# Reading a minibinder's interface with cytochrome c

The target is a cytochrome c from Alphaproteobacteria, a member of a family of heme proteins known for carrying electrons. The site is largely helical, combining nonpolar side chains from both ends of the target's chain with charged ones from its middle.

Target sequence: MRFFALTLAVFALFLTSARAETFPVIDNPTVLKECGECHMAFPPQTLTRAVWTQMINGLSDHFGEDASLDPKVAAEVLNYHLANASDVSDTRAAMKWTSDTPFIRLTEGPRFKEKHGGCSQSVWDDPKVKSKANCLACHATMQKDGSTEADIRFLPNDAQSQCNGLGAFGAFMDRMFQ

Starting minibinder, 63 residues: MVTKKEVDDFIEYTYENLSPGLAQDFFDMFGAFYKNGKLYFESKESAKALYEFMELWVEKKKA

In silico complex, binder last:
């Protein structure tokens, strides 16, 4: 009875305490405008200073698009990202997103992969999504309030059960109590 | 009641079995986070929840 009661208490906490990760809201209007034209402006806490520097210095070939900025605008954009990067920001989000693994594209980084690894390619090919960079297709309020709360009810049921970010904990919990 | 060593063992086990990001996600589910060798809690209820979970883990390890 004690283990059963503890198990029920833990499940109840998960049901009532589950919260989407929240990023600090981007409060620089230039960044929101210039970095948010094709996709939402990505939170600066998602990448390191080194990666932001390489990306913003390479905007003339931004993954096949010319996203060049006026030099003064580019400097403002870069400075904002450097001040709030994953390896500088004193936030819980930065602690989770910082990495010393080499990558450039956010969607190829280790944190993105571990949160979305359950999502099959058909999720990314869905006409309402089209790209791993289209965060707002699932995280509808993320640009306004920093919340990664997802609504994936438009996806097939199998995708909904697997593409929810909780699967890693099931295996971990099983290992803890085997 | 878990000992200091048992808490340290639980933390070590968590980081051996999860990436740093997933370990923090796990602690967040309890209203906790781990920084600079210390657990921090949003409330006394959060601390109670995680310590009770650690107790369950320790009891299972003894069995």
């Amino acid at each position: 009875m004690r283990f059963f009661a503890l198990t029920l208490a833990v499940f109840a906490l998960f049901l009532t305490s589950a919260r989407a990760e929240t990023f600090p809201v981007i409060d620089n209007p230039t960044v929101l405008k210039e970095c948010g034209e094709c996709h939402m402006a990505f939170p600066p806490q998602t990448l390191t200073r080194a990666v932001w520097t390489q990306m913003i210095n390479g905007l003339s070939d931004h993954f096949g698009e010319d996203a060049s900025l006026d030099p003064k605008v580019a400097a403002e954009v870069l400075n904002y990202h450097l001040a709030n990067a994953s390896d500088v920001s004193d936030t819980r989000a930065a602690m989770k997103w910082t990495s010393d693994t080499p990558f450039i594209r956010l969607t190829e980084g280790p944190r993105f992969k571990e949160k979305h690894g359950g999502c099959s390619q058909s999720v990314w090919d869905d006409p309402k999504v089209k790209s791993k960079a289209n965060c707002l297709a699932c995280h509808a309020t993320m640009q306004k309030d920093g919340s990664t709360e997802a609504d994936i009810r438009f996806l097939p049921n199998d995708a909904q059960s697997q593409c929810n970010g909780l699967g890693a904990f099931g295996a971990f919990m099983d290992r803890m109590f085997q | 009641m878990v000992t200091k060593k048992e808490v340290d063992d639980f933390i070590e086990y968590t980081y051996e079995n999860l990436s740093p990001g997933l370990a923090q996600d796990f602690f967040d589910m309890f209203g906790a986070f781990y920084k600079n060798g210390k657990l921090y809690f949003e409330s006394k209820e959060s601390a109670k929840a995680l310590y009770e979970f650690m107790e369950l883990w320790v009891e299972k390890k003894k069995a």

The structures here are computed, so every effect on binding is a prediction rather than a measurement. Each round makes replacements in the binder and is compared with the baseline, the best design so far.

## Round 1: p.Leu22Lys

What happens when Leu22, in the binder's second helix, becomes lysine? Predicted binding is reduced. Leucine lies against target Glu114 and Phe169, whereas lysine keeps only Glu114 and forms no salt bridge with it. Binder Phe26 picks up target Met173, but that apparently cannot make up for the lost nonpolar contact.

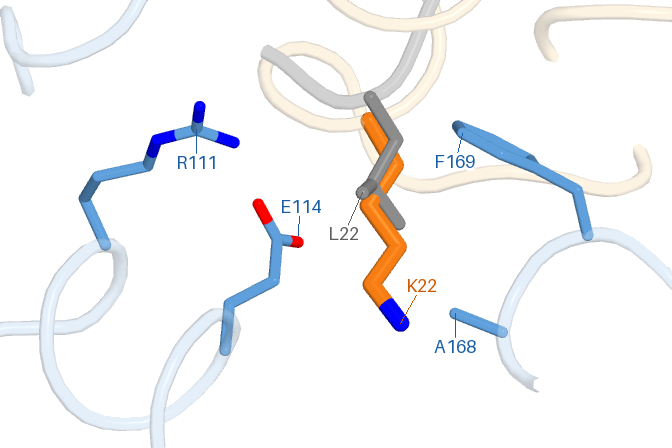
The p.Leu22Lys replacement, with the old side chain gray, the new one orange, and target Arg111, Glu114, Ala168 and Phe169 blue. Only one of the repeated predictions is pictured each time, with dashes for its possible hydrogen bonds; the text follows the consensus of the predictions, so the two can differ.

## Round 2: p.Tyr13Phe + p.Lys60Tyr

How does the binder fare with Phe13 in its first helix and Tyr60 in its third? Computed binding goes up, and this becomes the baseline.

Position 13 gives up a hydrogen bond to the backbone of target Arg175 and instead rests against that residue, while keeping target Phe172 and Met176. Tyr60 retains lysine's contact with target Phe177, hydrogen-bonds to its backbone, and reaches target Phe3 and Gln178. Both rings plausibly suit this greasy surface, but neither can take the credit alone.

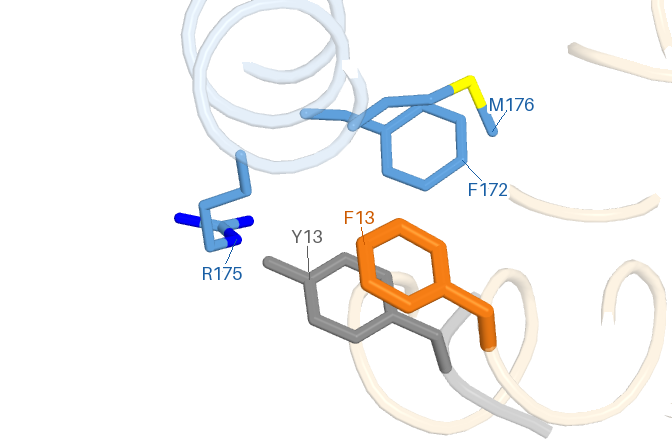
The p.Tyr13Phe replacement beside target Phe172, Arg175 and Met176.

## Round 3: p.Leu22Phe

What does an aromatic ring do at binder position 22? The variant is expected to be a weaker binder. Phenylalanine keeps target Glu114 and adds Gly167, Ala168 and Ala171, while binder Asn17 loses its backbone hydrogen bond to target Arg175. Taken with the lysine result, this suggests that the position prefers a nonpolar side chain of moderate size.

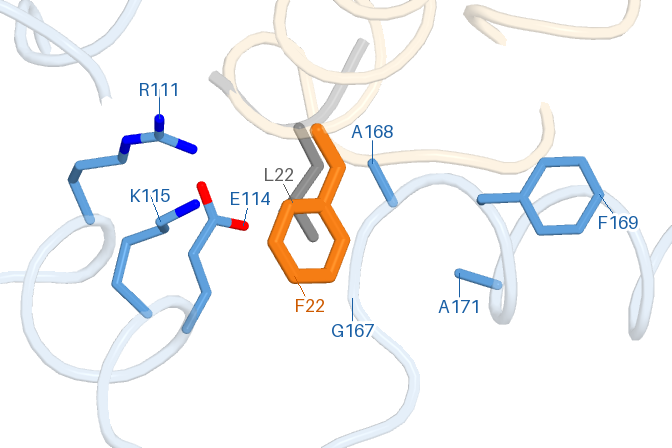
The p.Leu22Phe replacement among target residues including Glu114, Gly167, Ala168 and Ala171.

## Round 4: p.Leu18Gln + p.Lys35Arg

What follows from glutamine at binder loop position 18 and arginine at strand position 35? Predicted binding is greatly reduced.

Leu18 touches target Phe169 and Phe172, and glutamine trades the former for Arg175. Binder Phe13 and Thr14 also lose target Phe172. Arg35 preserves lysine's salt bridge to target Asp90 and its contact with Met95, so the polar amide beside the aromatic patch is the likelier cause, though it is not tested alone.

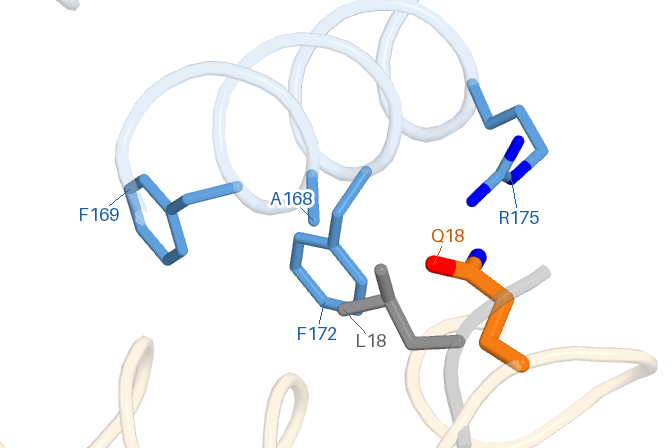
The p.Leu18Gln replacement with target Ala168, Phe169, Phe172 and Arg175.

## Round 5: p.Phe13Lys

What if binder Phe13 becomes lysine? Computed binding goes down. The ring spans target Phe172, Arg175 and Met176, but lysine reaches only Met176. A flexible chain probably covers this surface less well, and its positive charge may be unwelcome near the arginine.

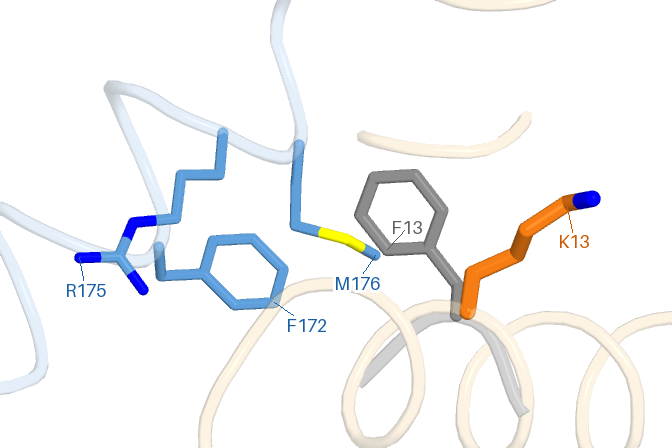
The p.Phe13Lys replacement next to target Phe172, Arg175 and Met176.

## Round 6: p.Phe30His

How does histidine compare with phenylalanine at position 30 of the binder's second helix? A much weaker binder is expected. In the baseline, Phe30 leans on target Leu13. The variant cannot be placed reliably on the target, so its contacts are unknown, but a polar ring may be a poor partner for leucine.

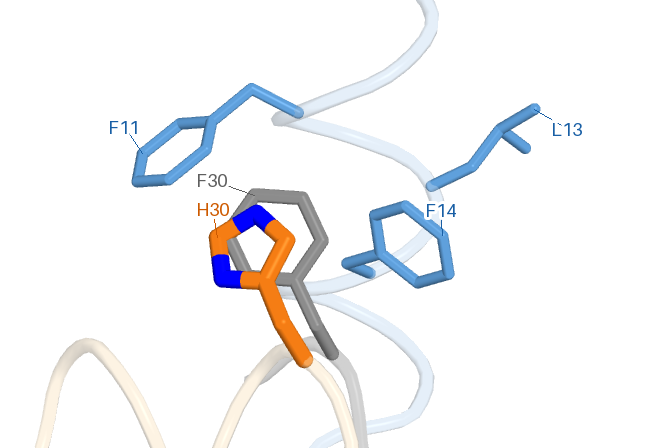
The p.Phe30His replacement with target Phe11, Leu13 and Phe14.

## Round 7: p.Phe13His + p.Lys35Gln

What comes of pairing His13 with Gln35 in the binder? Computed binding goes down sharply.

His13 hydrogen-bonds to the target backbone at Arg175 and Met176 and still touches Met176, but lacks phenylalanine's packing against Phe172 and Arg175. Gln35 stays beside target Met95 and gives up the salt bridge to Asp90. Either loss could matter, and the new hydrogen bonds do not appear to compensate.

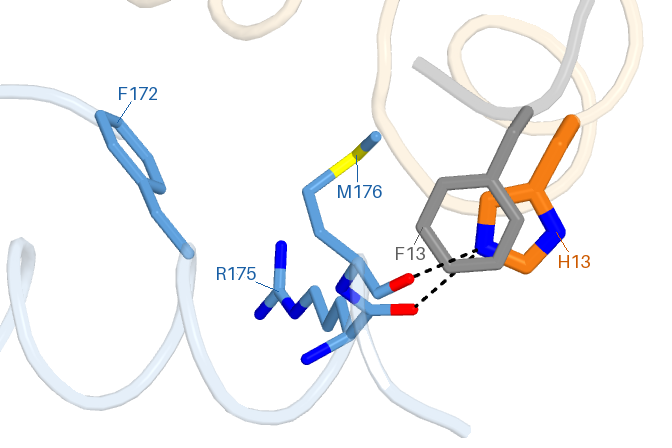
The p.Phe13His replacement alongside target Phe172, Arg175 and Met176.

## Round 8: p.Gly21Ala

What does a methyl group do at position 21, near the start of the binder's second helix? Predicted binding is improved, and Ala21 joins the baseline. Glycine's backbone hydrogen bond to target Arg111 gives way to packing against target Lys96 and Arg111. These long side chains offer nonpolar surface despite their charged tips, and alanine may also steady the helix.

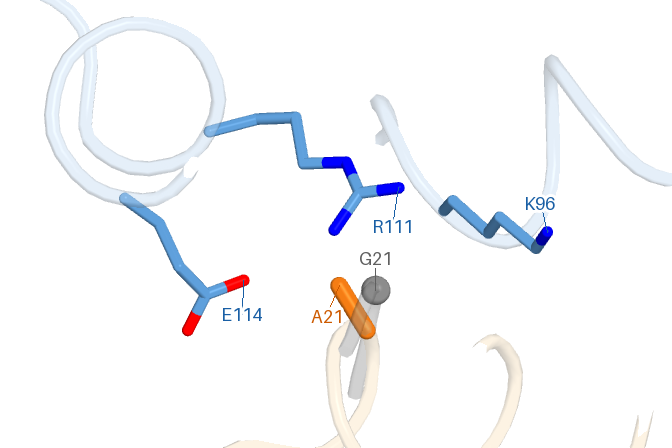
The p.Gly21Ala replacement near target Lys96, Arg111 and Glu114.

## Round 9: p.Phe26Leu + p.Asp28Asn + p.Tyr34Phe + p.Ala49Ser

What happens with Leu26 and Asn28 in the binder's second helix, Phe34 in its strand and Ser49 in its third helix? Predicted binding is reduced by a wide margin.

No dependable arrangement emerges, leaving only the old contacts as a guide. Binder Phe26 meets target Ala168, Phe169 and Phe172, and binder Asp28 forms salt bridges with target Arg92 and Lys96. Binder Tyr34 grazes target Met95, and binder Ala49 touches target Phe14. Losing the ring or the charge could be costly, but this round cannot separate the effects.

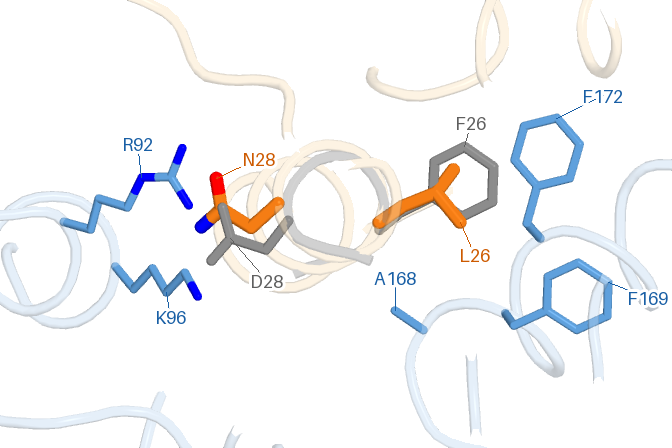
The p.Phe26Leu + p.Asp28Asn replacements, overlaid on the baseline pose, with target Arg92, Lys96, Ala168, Phe169 and Phe172.

## Round 10: p.Met29Ile

How does branched isoleucine compare with methionine at position 29 of the binder's second helix? Predicted binding is essentially unchanged, so the baseline keeps Met29. Isoleucine holds on to target Phe169 and exchanges target Phe11 for Ala168, apparently an even trade of nonpolar contacts.

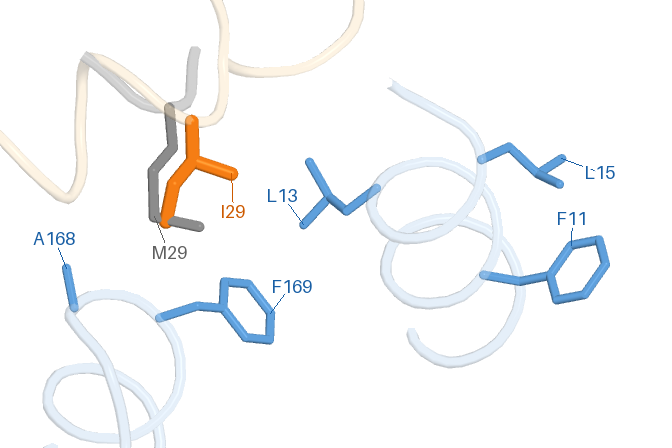
The p.Met29Ile replacement among target Phe11, Leu13, Leu15, Ala168 and Phe169.

## Round 11: p.Asp28Asn

What does asparagine at binder position 28 do by itself? Computed binding goes down steeply. The salt bridges to target Arg92 and Lys96 give way to a hydrogen bond with Lys96. Because asparagine is nearly the same size as aspartate, the missing negative charge is the likely explanation.

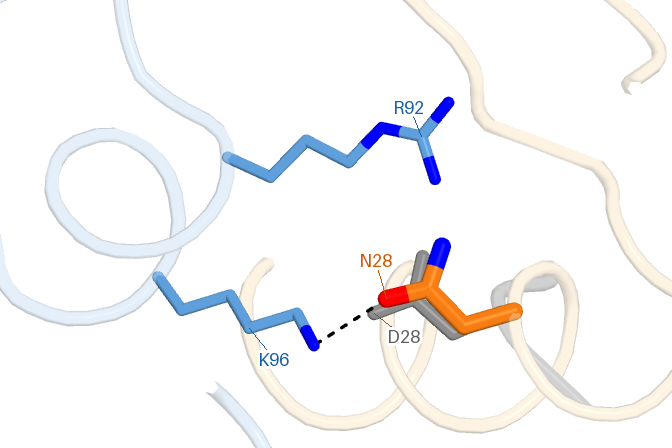
The p.Asp28Asn replacement beside target Arg92 and Lys96.

## Round 12: p.Phe10Asp + p.Asn17Tyr

What if the binder's first helix carries Asp10 and Tyr17? This design is expected to be a far weaker binder. In the baseline, Phe10 sits against target Phe172 and Asn17 against target Arg175, while the variant's placement is too uncertain to read. An acid may be costly on this aromatic surface, although tyrosine's bulk could also contribute.

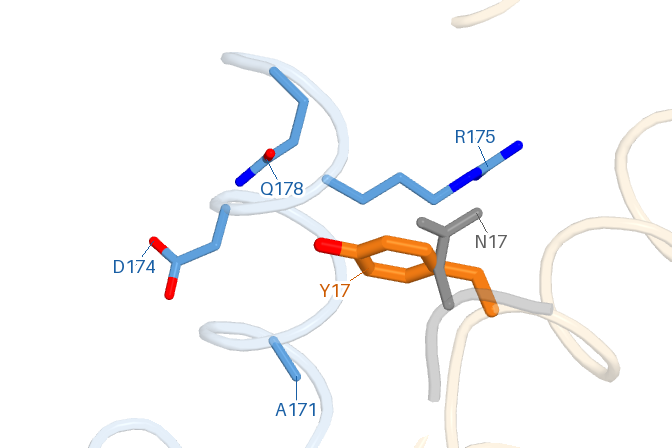
The p.Asn17Tyr replacement with target Ala171, Asp174, Arg175 and Gln178.

## Round 13: p.Gln24Glu + p.Ala49Lys

What is the effect of adding charges, Glu24 in the binder's second helix and Lys49 in its third? Predicted binding is strongly reduced.

Like glutamine, Glu24 lies against target Lys96, gaining no salt bridge. Lys49 loses alanine's contact with target Phe14 and only brushes target Thr16, while binder Phe53 loses target Phe169. These modest shifts do not readily explain so large a drop.

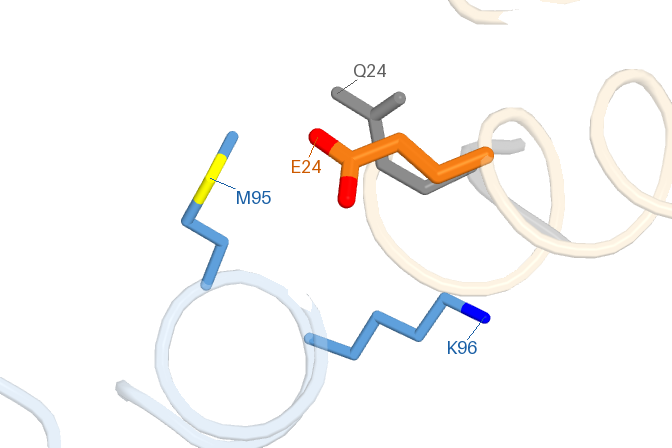
The p.Gln24Glu replacement next to target Met95 and Lys96.

## Round 14: p.Phe26Trp + p.Asp28Glu + p.Met29Ile + p.Ala49Asn

How does the binder fare with Trp26, Glu28 and Ile29 in its second helix and Asn49 in its third? It is expected to be a stronger binder, and all four replacements enter the baseline.

Trp26 keeps target Phe169 and Phe172, leaves Ala168, and extends to Phe11, Met173 and Met176. Glu28 preserves the salt bridges to target Arg92 and Lys96. Ile29 retains target Phe169 and exchanges Phe11 for Phe14 and Leu15. Asn49 gives up target Phe14 and finds no lasting partner.

Tryptophan's broader coverage is an appealing explanation, but no variant isolates it. Ile29 makes little difference alone, yet has different neighbors here and may contribute too.

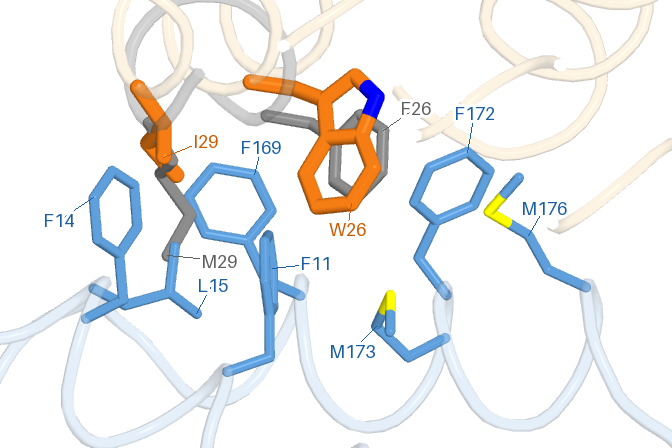
The p.Phe26Trp + p.Met29Ile replacements among target Phe11, Phe14, Leu15, Phe169, Phe172, Met173 and Met176.

## Round 15: p.Ser19His + p.Glu28Gln

What follows from His19 in the binder's loop together with Gln28? Computed binding goes down a long way. In the baseline, Ser19 hydrogen-bonds to target Glu114, and Glu28 pairs with target Arg92 and Lys96. The variant yields no trustworthy complex. Neutralizing position 28 echoes the asparagine result, though histidine may add a cost of its own.

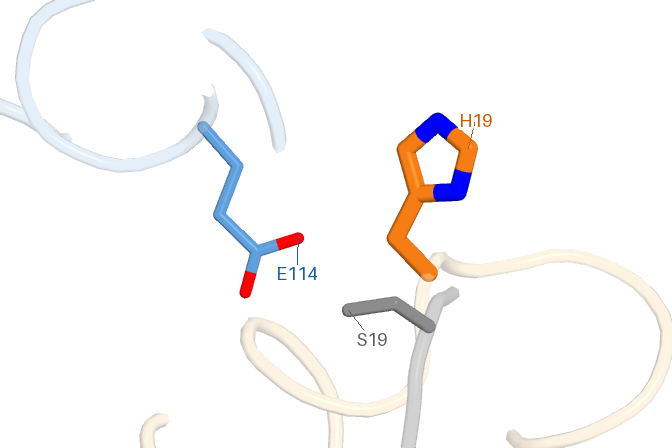
The p.Ser19His replacement, overlaid on the baseline pose, with target Glu114.

## Round 16: p.Glu28Leu

What does leucine do at binder position 28? Predicted binding is greatly reduced, and the baseline keeps Glu28. No reliable placement is found, but leucine cannot form glutamate's salt bridges with target Arg92 and Lys96. Every variant tried here is consistent with a need for negative charge.

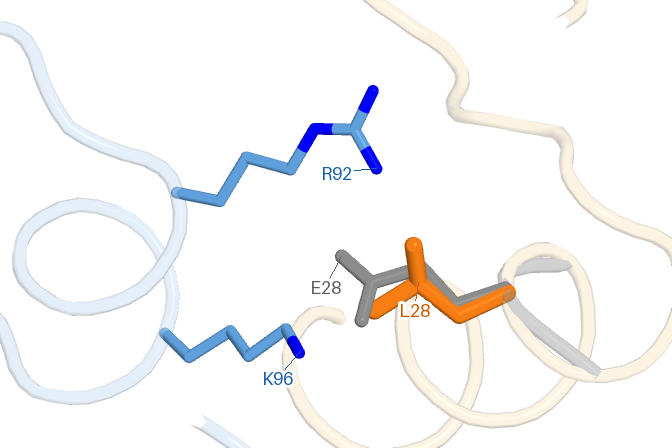
The p.Glu28Leu replacement, overlaid on the baseline pose, with target Arg92 and Lys96.

## The resulting design

The best design overall comes from round 14, and its predicted binding is greatly improved over the start, with a confidently modeled interface. It carries p.Tyr13Phe + p.Gly21Ala + p.Phe26Trp + p.Asp28Glu + p.Met29Ile + p.Ala49Asn + p.Lys60Tyr.

Final sequence: MVTKKEVDDFIEFTYENLSPALAQDWFEIFGAFYKNGKLYFESKESAKNLYEFMELWVEYKKA

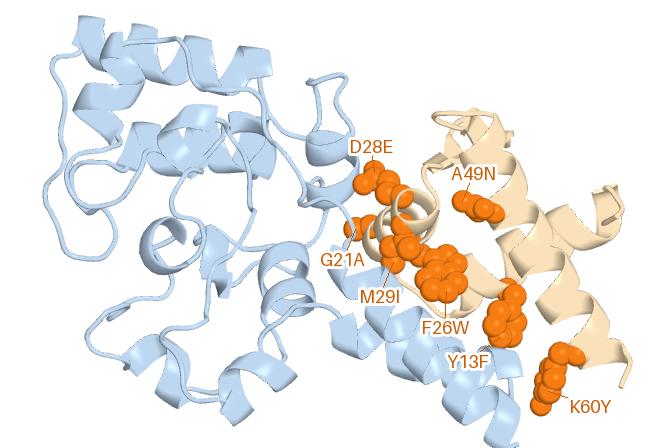
The whole final complex, with the target pale blue, the binder pale orange, and side chains that differ from the start as orange spheres.

## What does this target want from a binder?

The predictions favor broad nonpolar coverage of target Phe169, Phe172, Met173, Met176 and Phe177. The binder supplies it with aromatic rings at positions 13 and 26, leucines at 18 and 22, and isoleucine or methionine at 29. Binder Phe53, Trp57 and Tyr60 extend that surface around target Phe177.

On the charged side, the predictions most clearly favor an acid at binder position 28, facing target Arg92 and Lys96, and they prefer alanine to glycine at 21. Binder Asp25 pairs with target Lys96, Arg111 and Lys115, and binder Ser19 hydrogen-bonds to target Glu114, though neither is tested alone.

The predictions argue against neutralizing binder position 28, placing lysine at 13 or 22, enlarging 22 to phenylalanine, or putting histidine at 30. Polar side chains at 10 and 18 and histidine at 13 also look unfavorable, though that evidence comes only from combined replacements.